User: The target is an HNH endonuclease from Enterobacterales.

Target sequence: MKKAVVINQSEVKRLLKYCPESGLFTWAIKPSAGVDCGNVAGTKNTQGYISILIKRKSYKAHRLAWLYMTGHIPNWVDHVNGVRDDNRWVNLRECTPQQNAINAKLRKDSSSGVKGVYWHATTKKWTAQANCKGKRVHLGRFSSIEEAIIAREKYVKDNFDLRFYREN

Starting minibinder sequence: DEALEAELAELIRQLVDEDDPDVKTEIYQKLYEAVKRHGPSDPAERSQLYYELFLRLLRRARAERAAQ

Model: All the structures and binding outcomes discussed here are computed, not measured.

User: What does Tyr28Asn/Phe54Asp do to the binder?

Model: This mutant is predicted to bind far more weakly than the starting design. Binder Tyr28, in helix 2, originally lies against target Pro20, Glu21 and Trp89, while binder Phe54, in helix 3, covers target Val90. With small polar groups replacing both rings, no reliable binding position emerges, probably because this largely nonpolar surface loses its partners.

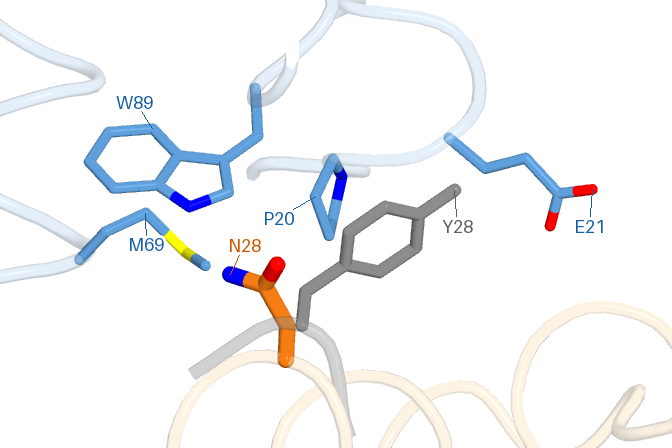
Tyr28Asn is overlaid on the earlier pose, with the old side chain gray, the new one orange, and target Pro20, Glu21, Met69 and Trp89 blue. These views use one predicted model apiece and draw its polar contacts as dashes; the text goes by what most predictions agree on, which may be fewer bonds.

User: What about Gln29His/Glu52Gln?

Model: Predicted binding is weaker than for the starting design. Binder Gln29, in helix 2, rests on target Met69 and hydrogen-bonds to its backbone, whereas binder Glu52 has no consistent partner. The mutant's placement is uncertain, but histidine may be unable to reproduce glutamine's bonding geometry.

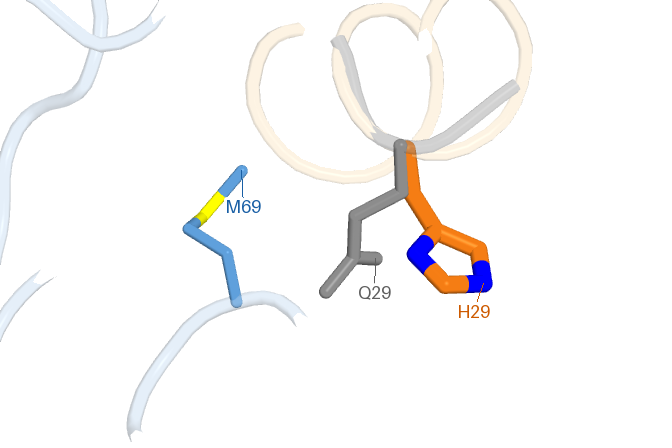
Gln29His is superimposed on the earlier pose beside target Met69.

User: How does Asp1Met/Tyr32His/Ala44Phe/Gln48Ala fare?

Model: It is predicted to bind better and becomes the current lead. In helix 3, binder Ala44 only grazes the target, while Phe44 lies against target Arg93, Gln99 and Asn131 in a shifted pose. Binder His32 keeps tyrosine's contacts with target Trp66 and Trp89 but not Thr70. Binder Met1 brushes target Phe164, binder Ala48 gives up glutamine's faint contacts, and binder Pro43 leaves target Glu94. The surface buried by Phe44 is a plausible cause, though no substitution is isolated.

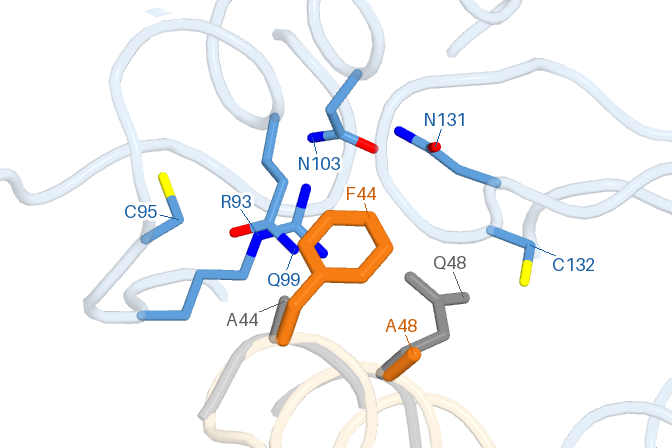
Ala44Phe/Gln48Ala appears near target Arg93, Gln99 and Asn131, with the old binder overlaid on the new pose.

User: And Leu49Ala/Phe54Ala on that background?

Model: It scores far below the current lead. Binder position 49 has no lasting target contact in either form, but trimming Phe54 removes its packing against target Val90. The binder shifts, and its Lys24 and Tyr28 gain contacts with target Glu21, apparently too little compensation. Losing Leu49 could also affect the binder's own fold.

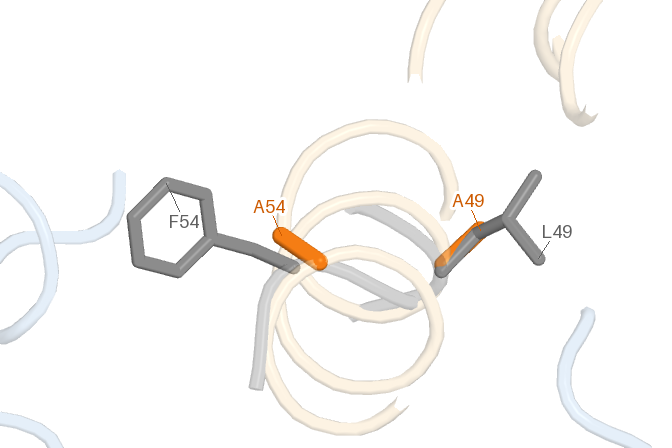
Leu49Ala/Phe54Ala is shown with the old binder overlaid on the new pose and no target residue near enough to draw.

User: What happens with Met1Trp/Phe44Thr?

Model: The pair is computed to be unfavorable. Binder Trp1 loses methionine's light touch on target Phe164. The pose moves, and binder Thr44 hydrogen-bonds to target Gln99 in place of the ring's broader packing. This suggests that a small polar group is a poor exchange for that coverage.

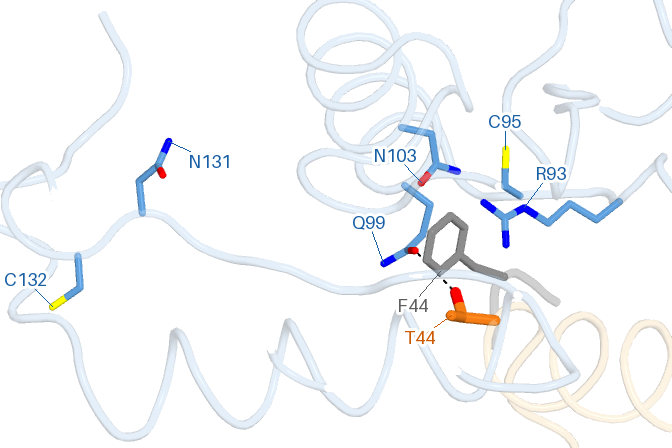
Phe44Thr is shown among target Arg93, Gln99, Asn103 and Asn131.

User: How about Glu52Met/Arg60Glu?

Model: Predicted binding is stronger, so both helix 3 substitutions carry forward. Where binder Glu52 has no steady partner, Met52 reaches target Ile149, a reasonable match between nonpolar side chains. The pose also adjusts, letting binder Tyr51 hydrogen-bond to target Arg88. Binder position 60 makes no regular contact either way, although its charge reversal may contribute.

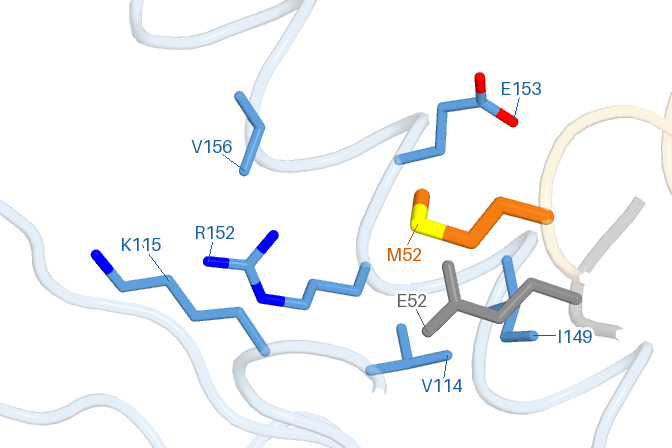
Glu52Met is shown near target Val114, Ile149 and Glu153.

User: What is the effect of Tyr28Lys/Arg56Tyr?

Model: The mutant is predicted to bind much worse. It removes the binder's ring from target Pro20, Glu21 and Trp89, along with the charge that pairs binder Arg56 with target Glu153. Either loss could be responsible, and there is no dependable pose from which to read new contacts.

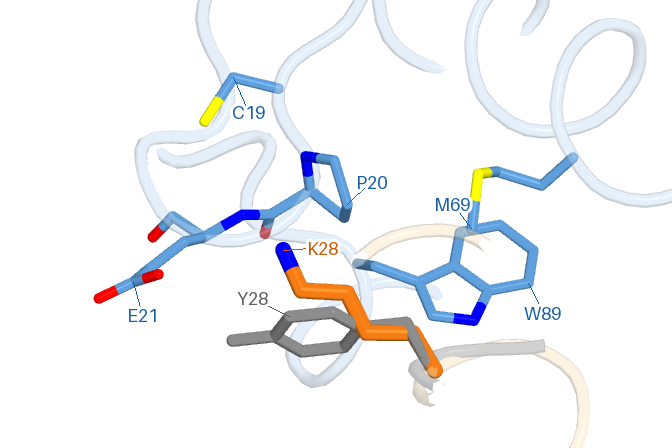
Tyr28Lys is overlaid on the earlier pose near target Pro20, Glu21 and Trp89.

User: What does Leu55Phe/Arg59His give?

Model: It is predicted to bind more tightly and takes over as the current lead. In helix 3, binder Phe55 keeps leucine's contact with target Glu146 and also reaches Val90. Binder His59 settles against target Ile150, which arginine only skims. Both rings may improve nonpolar coverage. Elsewhere, binder Thr25 gains contact with target Pro20, while binder Tyr51 and Arg62 lose their respective links to target Arg88 and Glu21.

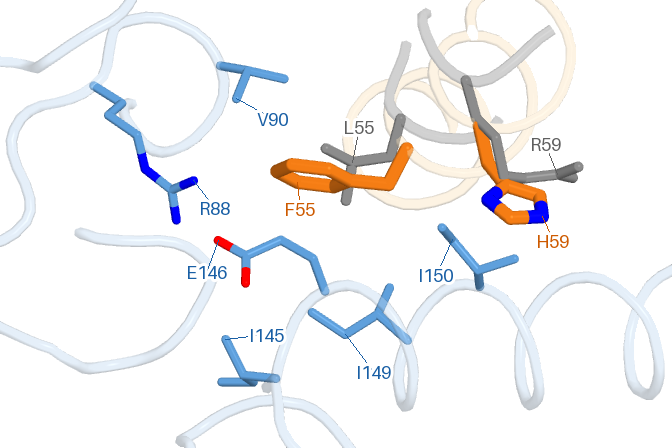
Leu55Phe/Arg59His is shown with target Val90, Glu146, Ile149 and Ile150.

User: And Leu53Ile/Phe54Val?

Model: Predicted binding is far weaker. Binder Ile53 loses leucine's marginal contact with target Glu153, and binder Val54 scarcely reaches target Val90. The binder shifts, adding contacts from its Lys24 and Tyr28 to target Glu21. Valine seems too short to replace phenylalanine, and both new residues are beta-branched, which helices tend to disfavor.

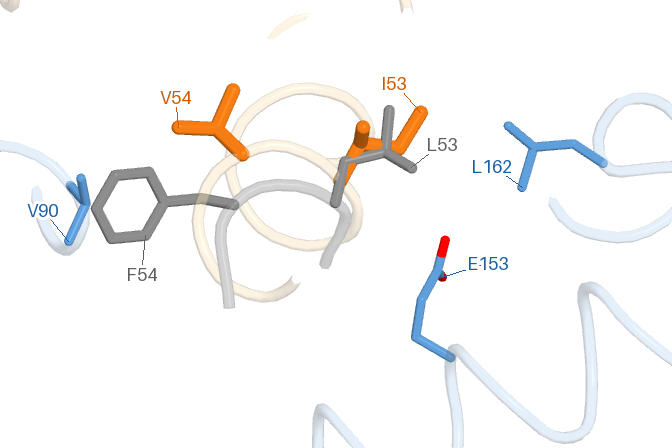
Leu53Ile/Phe54Val appears beside target Val90, Glu153 and Leu162.

User: How does Phe44Tyr/Glu45Thr/Tyr50Met/Tyr51Phe compare?

Model: It scores far below the current lead. Before the change, binder Phe44 meets target Arg93, Gln99 and Asn103, binder Glu45 grazes target Arg166, and binder Tyr50 covers target Val90. Binder Tyr51 lies against target Val80, Asn91 and Ile149 and hydrogen-bonds to Asn81. Phenylalanine lacks the hydroxyl for such a bond, but the mutant cannot be placed reliably and the cause remains unresolved.

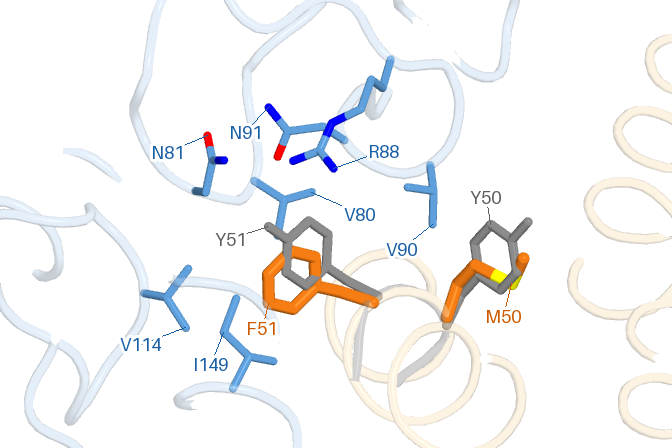
Tyr50Met/Tyr51Phe is overlaid on the earlier pose near target Val80, Asn81, Val90 and Asn91.

User: What about Glu45Gln/Tyr51Leu?

Model: Predicted binding is about the same, so the current lead stays. Binder Gln45 drops the faint contact with target Arg166. Binder Leu51 gives up the hydrogen bond to target Asn81 but nestles among Val80, Val90 and Val114. That nonpolar fit, with contacts gained by binder Tyr28, His32 and Phe44 as the pose moves, may offset the loss.

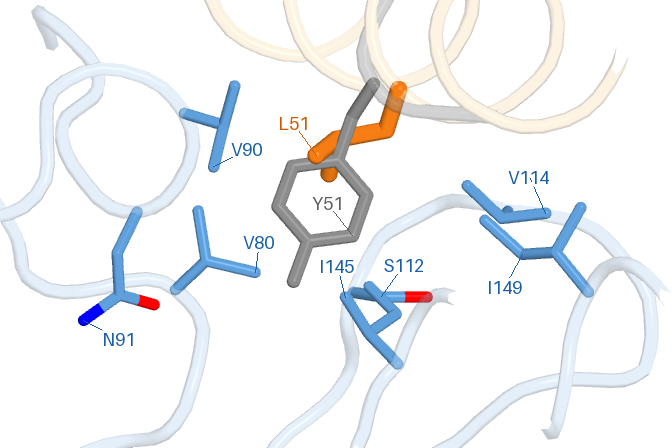
Tyr51Leu is shown among target Val80, Val90 and Val114.

User: What comes of Phe54Trp/Phe55Ile?

Model: This mutant is predicted to bind more weakly. Binder Trp54 still meets target Val90, while binder Ile55 leaves it and lies against target Glu146, Ile149 and Ile150 in an altered pose. The contacts offer no clear explanation, though tryptophan's bulk or the missing ring at 55 may spoil the fit.

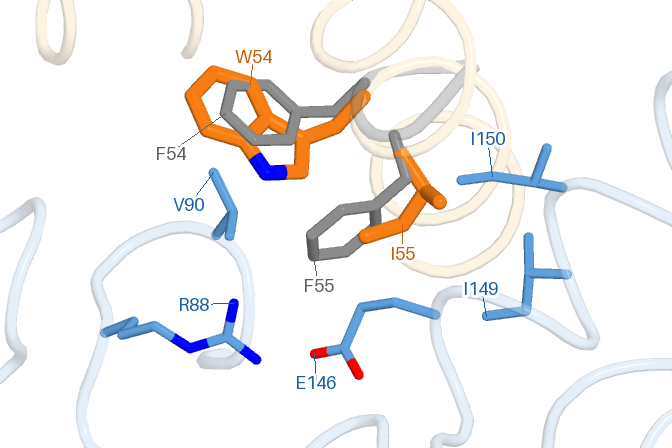
Phe54Trp/Phe55Ile appears with target Val90, Glu146, Ile149 and Ile150.

User: And Arg46Gln/Ala48Gln?

Model: It scores roughly level with the current lead and is not kept. Binder position 46 has no stable partner either way. Unlike alanine, binder Gln48 hydrogen-bonds to the backbone of target Gly113, and binder Glu60 gains a salt bridge to target Lys157. These polar contacts may only repay the cost of displacing water.

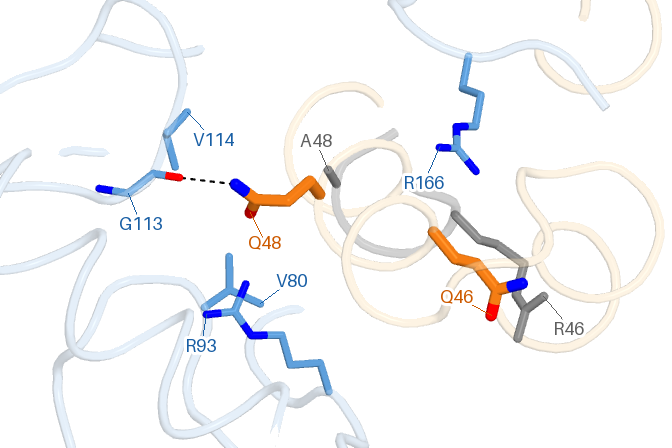
Arg46Gln/Ala48Gln is shown near target Arg93, Gly113 and Arg166.

User: How does Glu5Gln/Tyr28Lys do?

Model: It is computed to be strongly unfavorable. In helix 1, binder position 5 loses the charge behind its salt bridge to target Lys157. At binder position 28, flexible lysine is probably a poor replacement for a flat ring against target Pro20 and Trp89. No trustworthy pose shows where either new side chain goes.

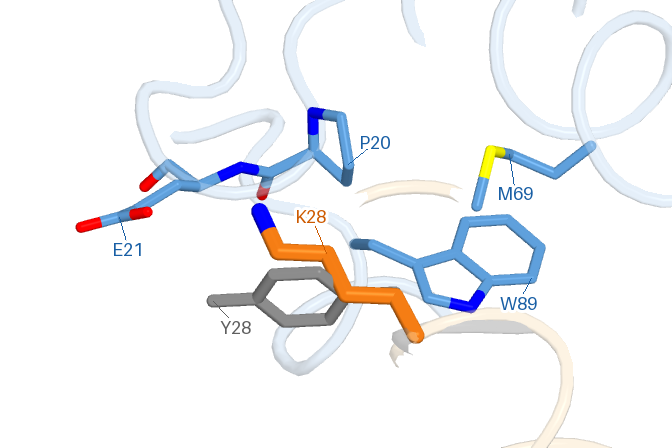
Tyr28Lys is superimposed on the earlier pose beside target Pro20, Glu21, Met69 and Trp89.

User: What happens with Tyr51Arg/Leu57Phe?

Model: The mutant is predicted to bind better, and both substitutions join the current lead. Binder Arg51 loses tyrosine's hydrogen bond to target Asn81 but lies against Val80 and Val90, presumably using its long hydrocarbon stem. Its charge sits near target Arg93, which would ordinarily be a cost. Binder position 57 stays without a steady contact. The benefit may come from the shifted pose, which packs binder Lys24 against target Glu21 and binder His32 against target Thr70.

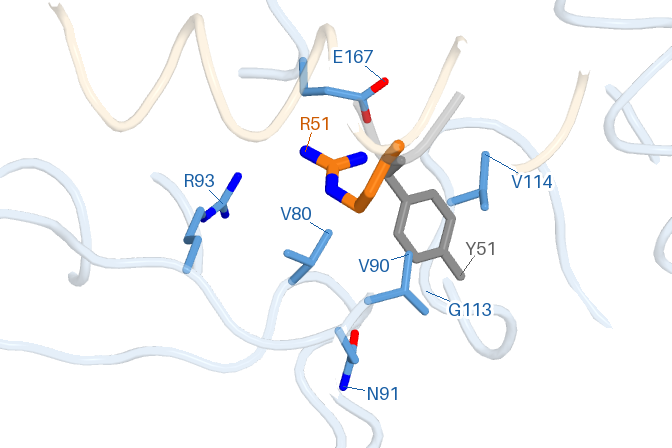
Tyr51Arg is shown with target Val80, Val90 and Arg93.

User: What about Tyr28Asn/Leu53Asn?

Model: Predicted binding is much weaker. Binder Leu53 has no persistent target contact, so suspicion falls on removing Tyr28 from target Pro20, Glu21 and Trp89. However, the mutant has no well-defined placement, and asparagine at 53 might also destabilize helix 3.

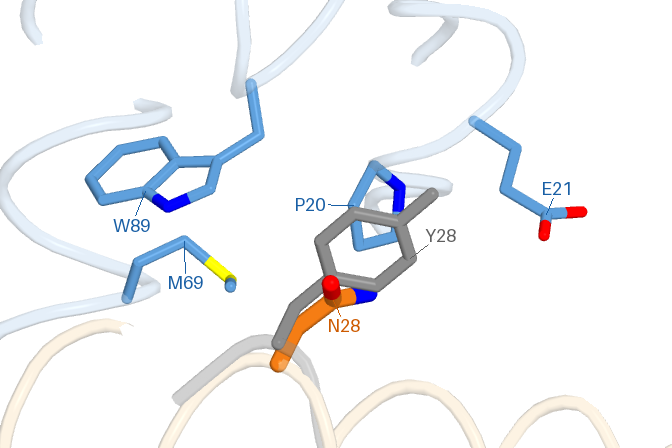
Tyr28Asn is overlaid on the earlier pose near target Pro20, Glu21 and Trp89.

User: How does Asp42Leu/Phe44Gln/Arg46Glu/Phe55Asn fare?

Model: It is predicted to bind far worse. Binder Asp42, in a loop, and Arg46 only brush target Gln99 and Glu94, respectively. Binder Phe44 covers target Arg93, Gln99 and Asn103, and binder Phe55 spans target Val90 and Ile149. Exchanging both rings for amides is the likelier cause, although no convincing pose is available to check.

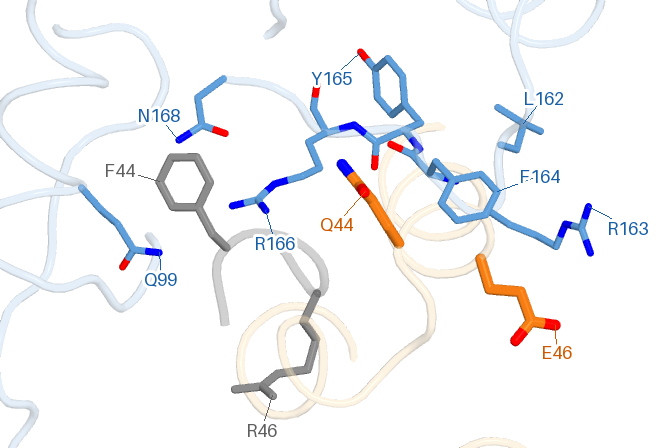
Phe44Gln/Arg46Glu is overlaid on the earlier pose near target Gln99, Phe164 and Arg166.

User: And Lys24Asn/Glu45Gln?

Model: This pair is computed to be highly unfavorable. Binder Lys24, in helix 2, lies along target Glu21 and forms a salt bridge with it, whereas the shorter, neutral asparagine hardly reaches it. Binder position 45 has no steady contact before or after, and Glu45Gln also appears in an earlier neutral mutant, so the lost lysine is the probable cause.

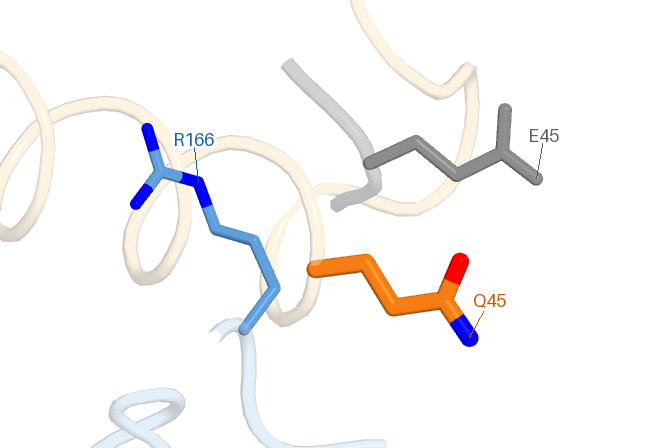
Glu45Gln is shown beside target Arg166.

User: What does Leu15Gln/His32Phe do?

Model: It is predicted to bind far more weakly. Binder His32 fits against target Trp66, Thr70 and Trp89, while binder Leu15, in helix 1, just grazes target Glu21. The mutant's position is unresolved. Histidine and tyrosine both offer a polar group that phenylalanine lacks, which may matter here, but Gln15 could instead disturb the binder's fold.

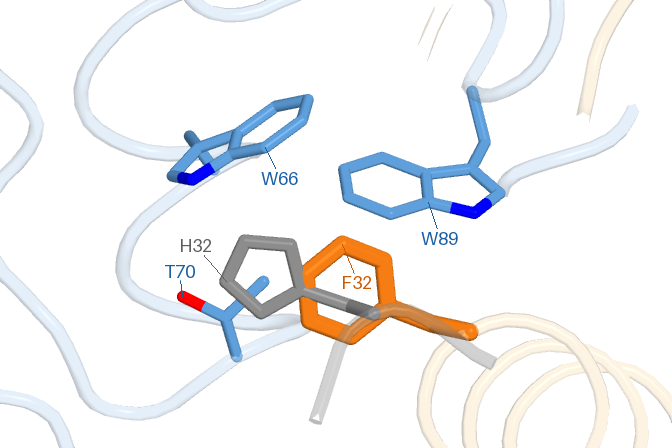
His32Phe is shown with target Trp66, Thr70 and Trp89.

User: Which design comes out best overall?

Model: The current lead, which is predicted to bind far more tightly than the starting design and has a confidently modelled interface. It carries Asp1Met/Tyr32His/Ala44Phe/Gln48Ala/Tyr51Arg/Glu52Met/Leu55Phe/Leu57Phe/Arg59His/Arg60Glu.

Final sequence: MEALEAELAELIRQLVDEDDPDVKTEIYQKLHEAVKRHGPSDPFERSALYRMLFFRFLHEARAERAAQ

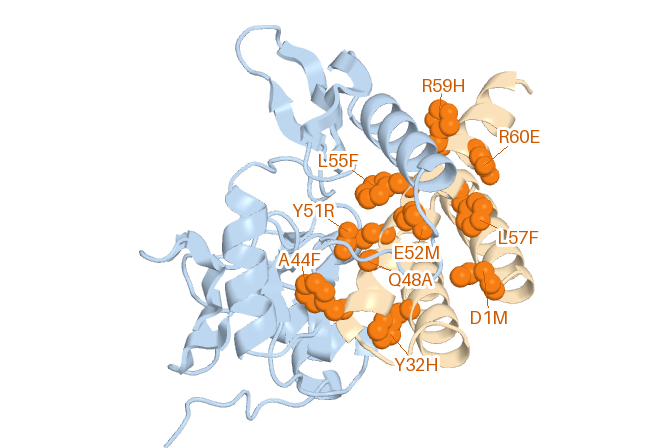
The whole final complex shows the target in pale blue and the binder in pale orange, with side chains that differ from the start as orange spheres.

User: What does this target want from a binder?

Model: The predictions favor two helices that present rings to the target, supported by complementary charges. Because the substitutions come in groups, preferences at single positions are inferences.

On binder helix 2, they favor Tyr28 against target Pro20 and Trp89, and a ring with a polar group at binder position 32 against target Trp66 and Trp89. Binder Gln29 supplies a hydrogen bond to the backbone of target Met69, while binder Lys24 and Asp22 pair with target Glu21 and Lys17, respectively.

On helix 3, they favor binder Tyr50, Phe54 and Phe55 around target Val90, and binder Phe44 across target Arg93, Gln99 and Asn103. Binder His59 covers target Ile150, and binder Arg56 and Arg62 pair with target Glu153 and Glu146. Binder position 51 is more permissive, accommodating tyrosine, leucine or arginine against target Val80.

The predictions argue against replacing the binder's rings at 28, 44, 54 and 55 with smaller or polar side chains, or removing the charge at 24. They also caution against assuming that one aromatic residue can stand in for another, or that an added hydrogen bond will make up for lost packing.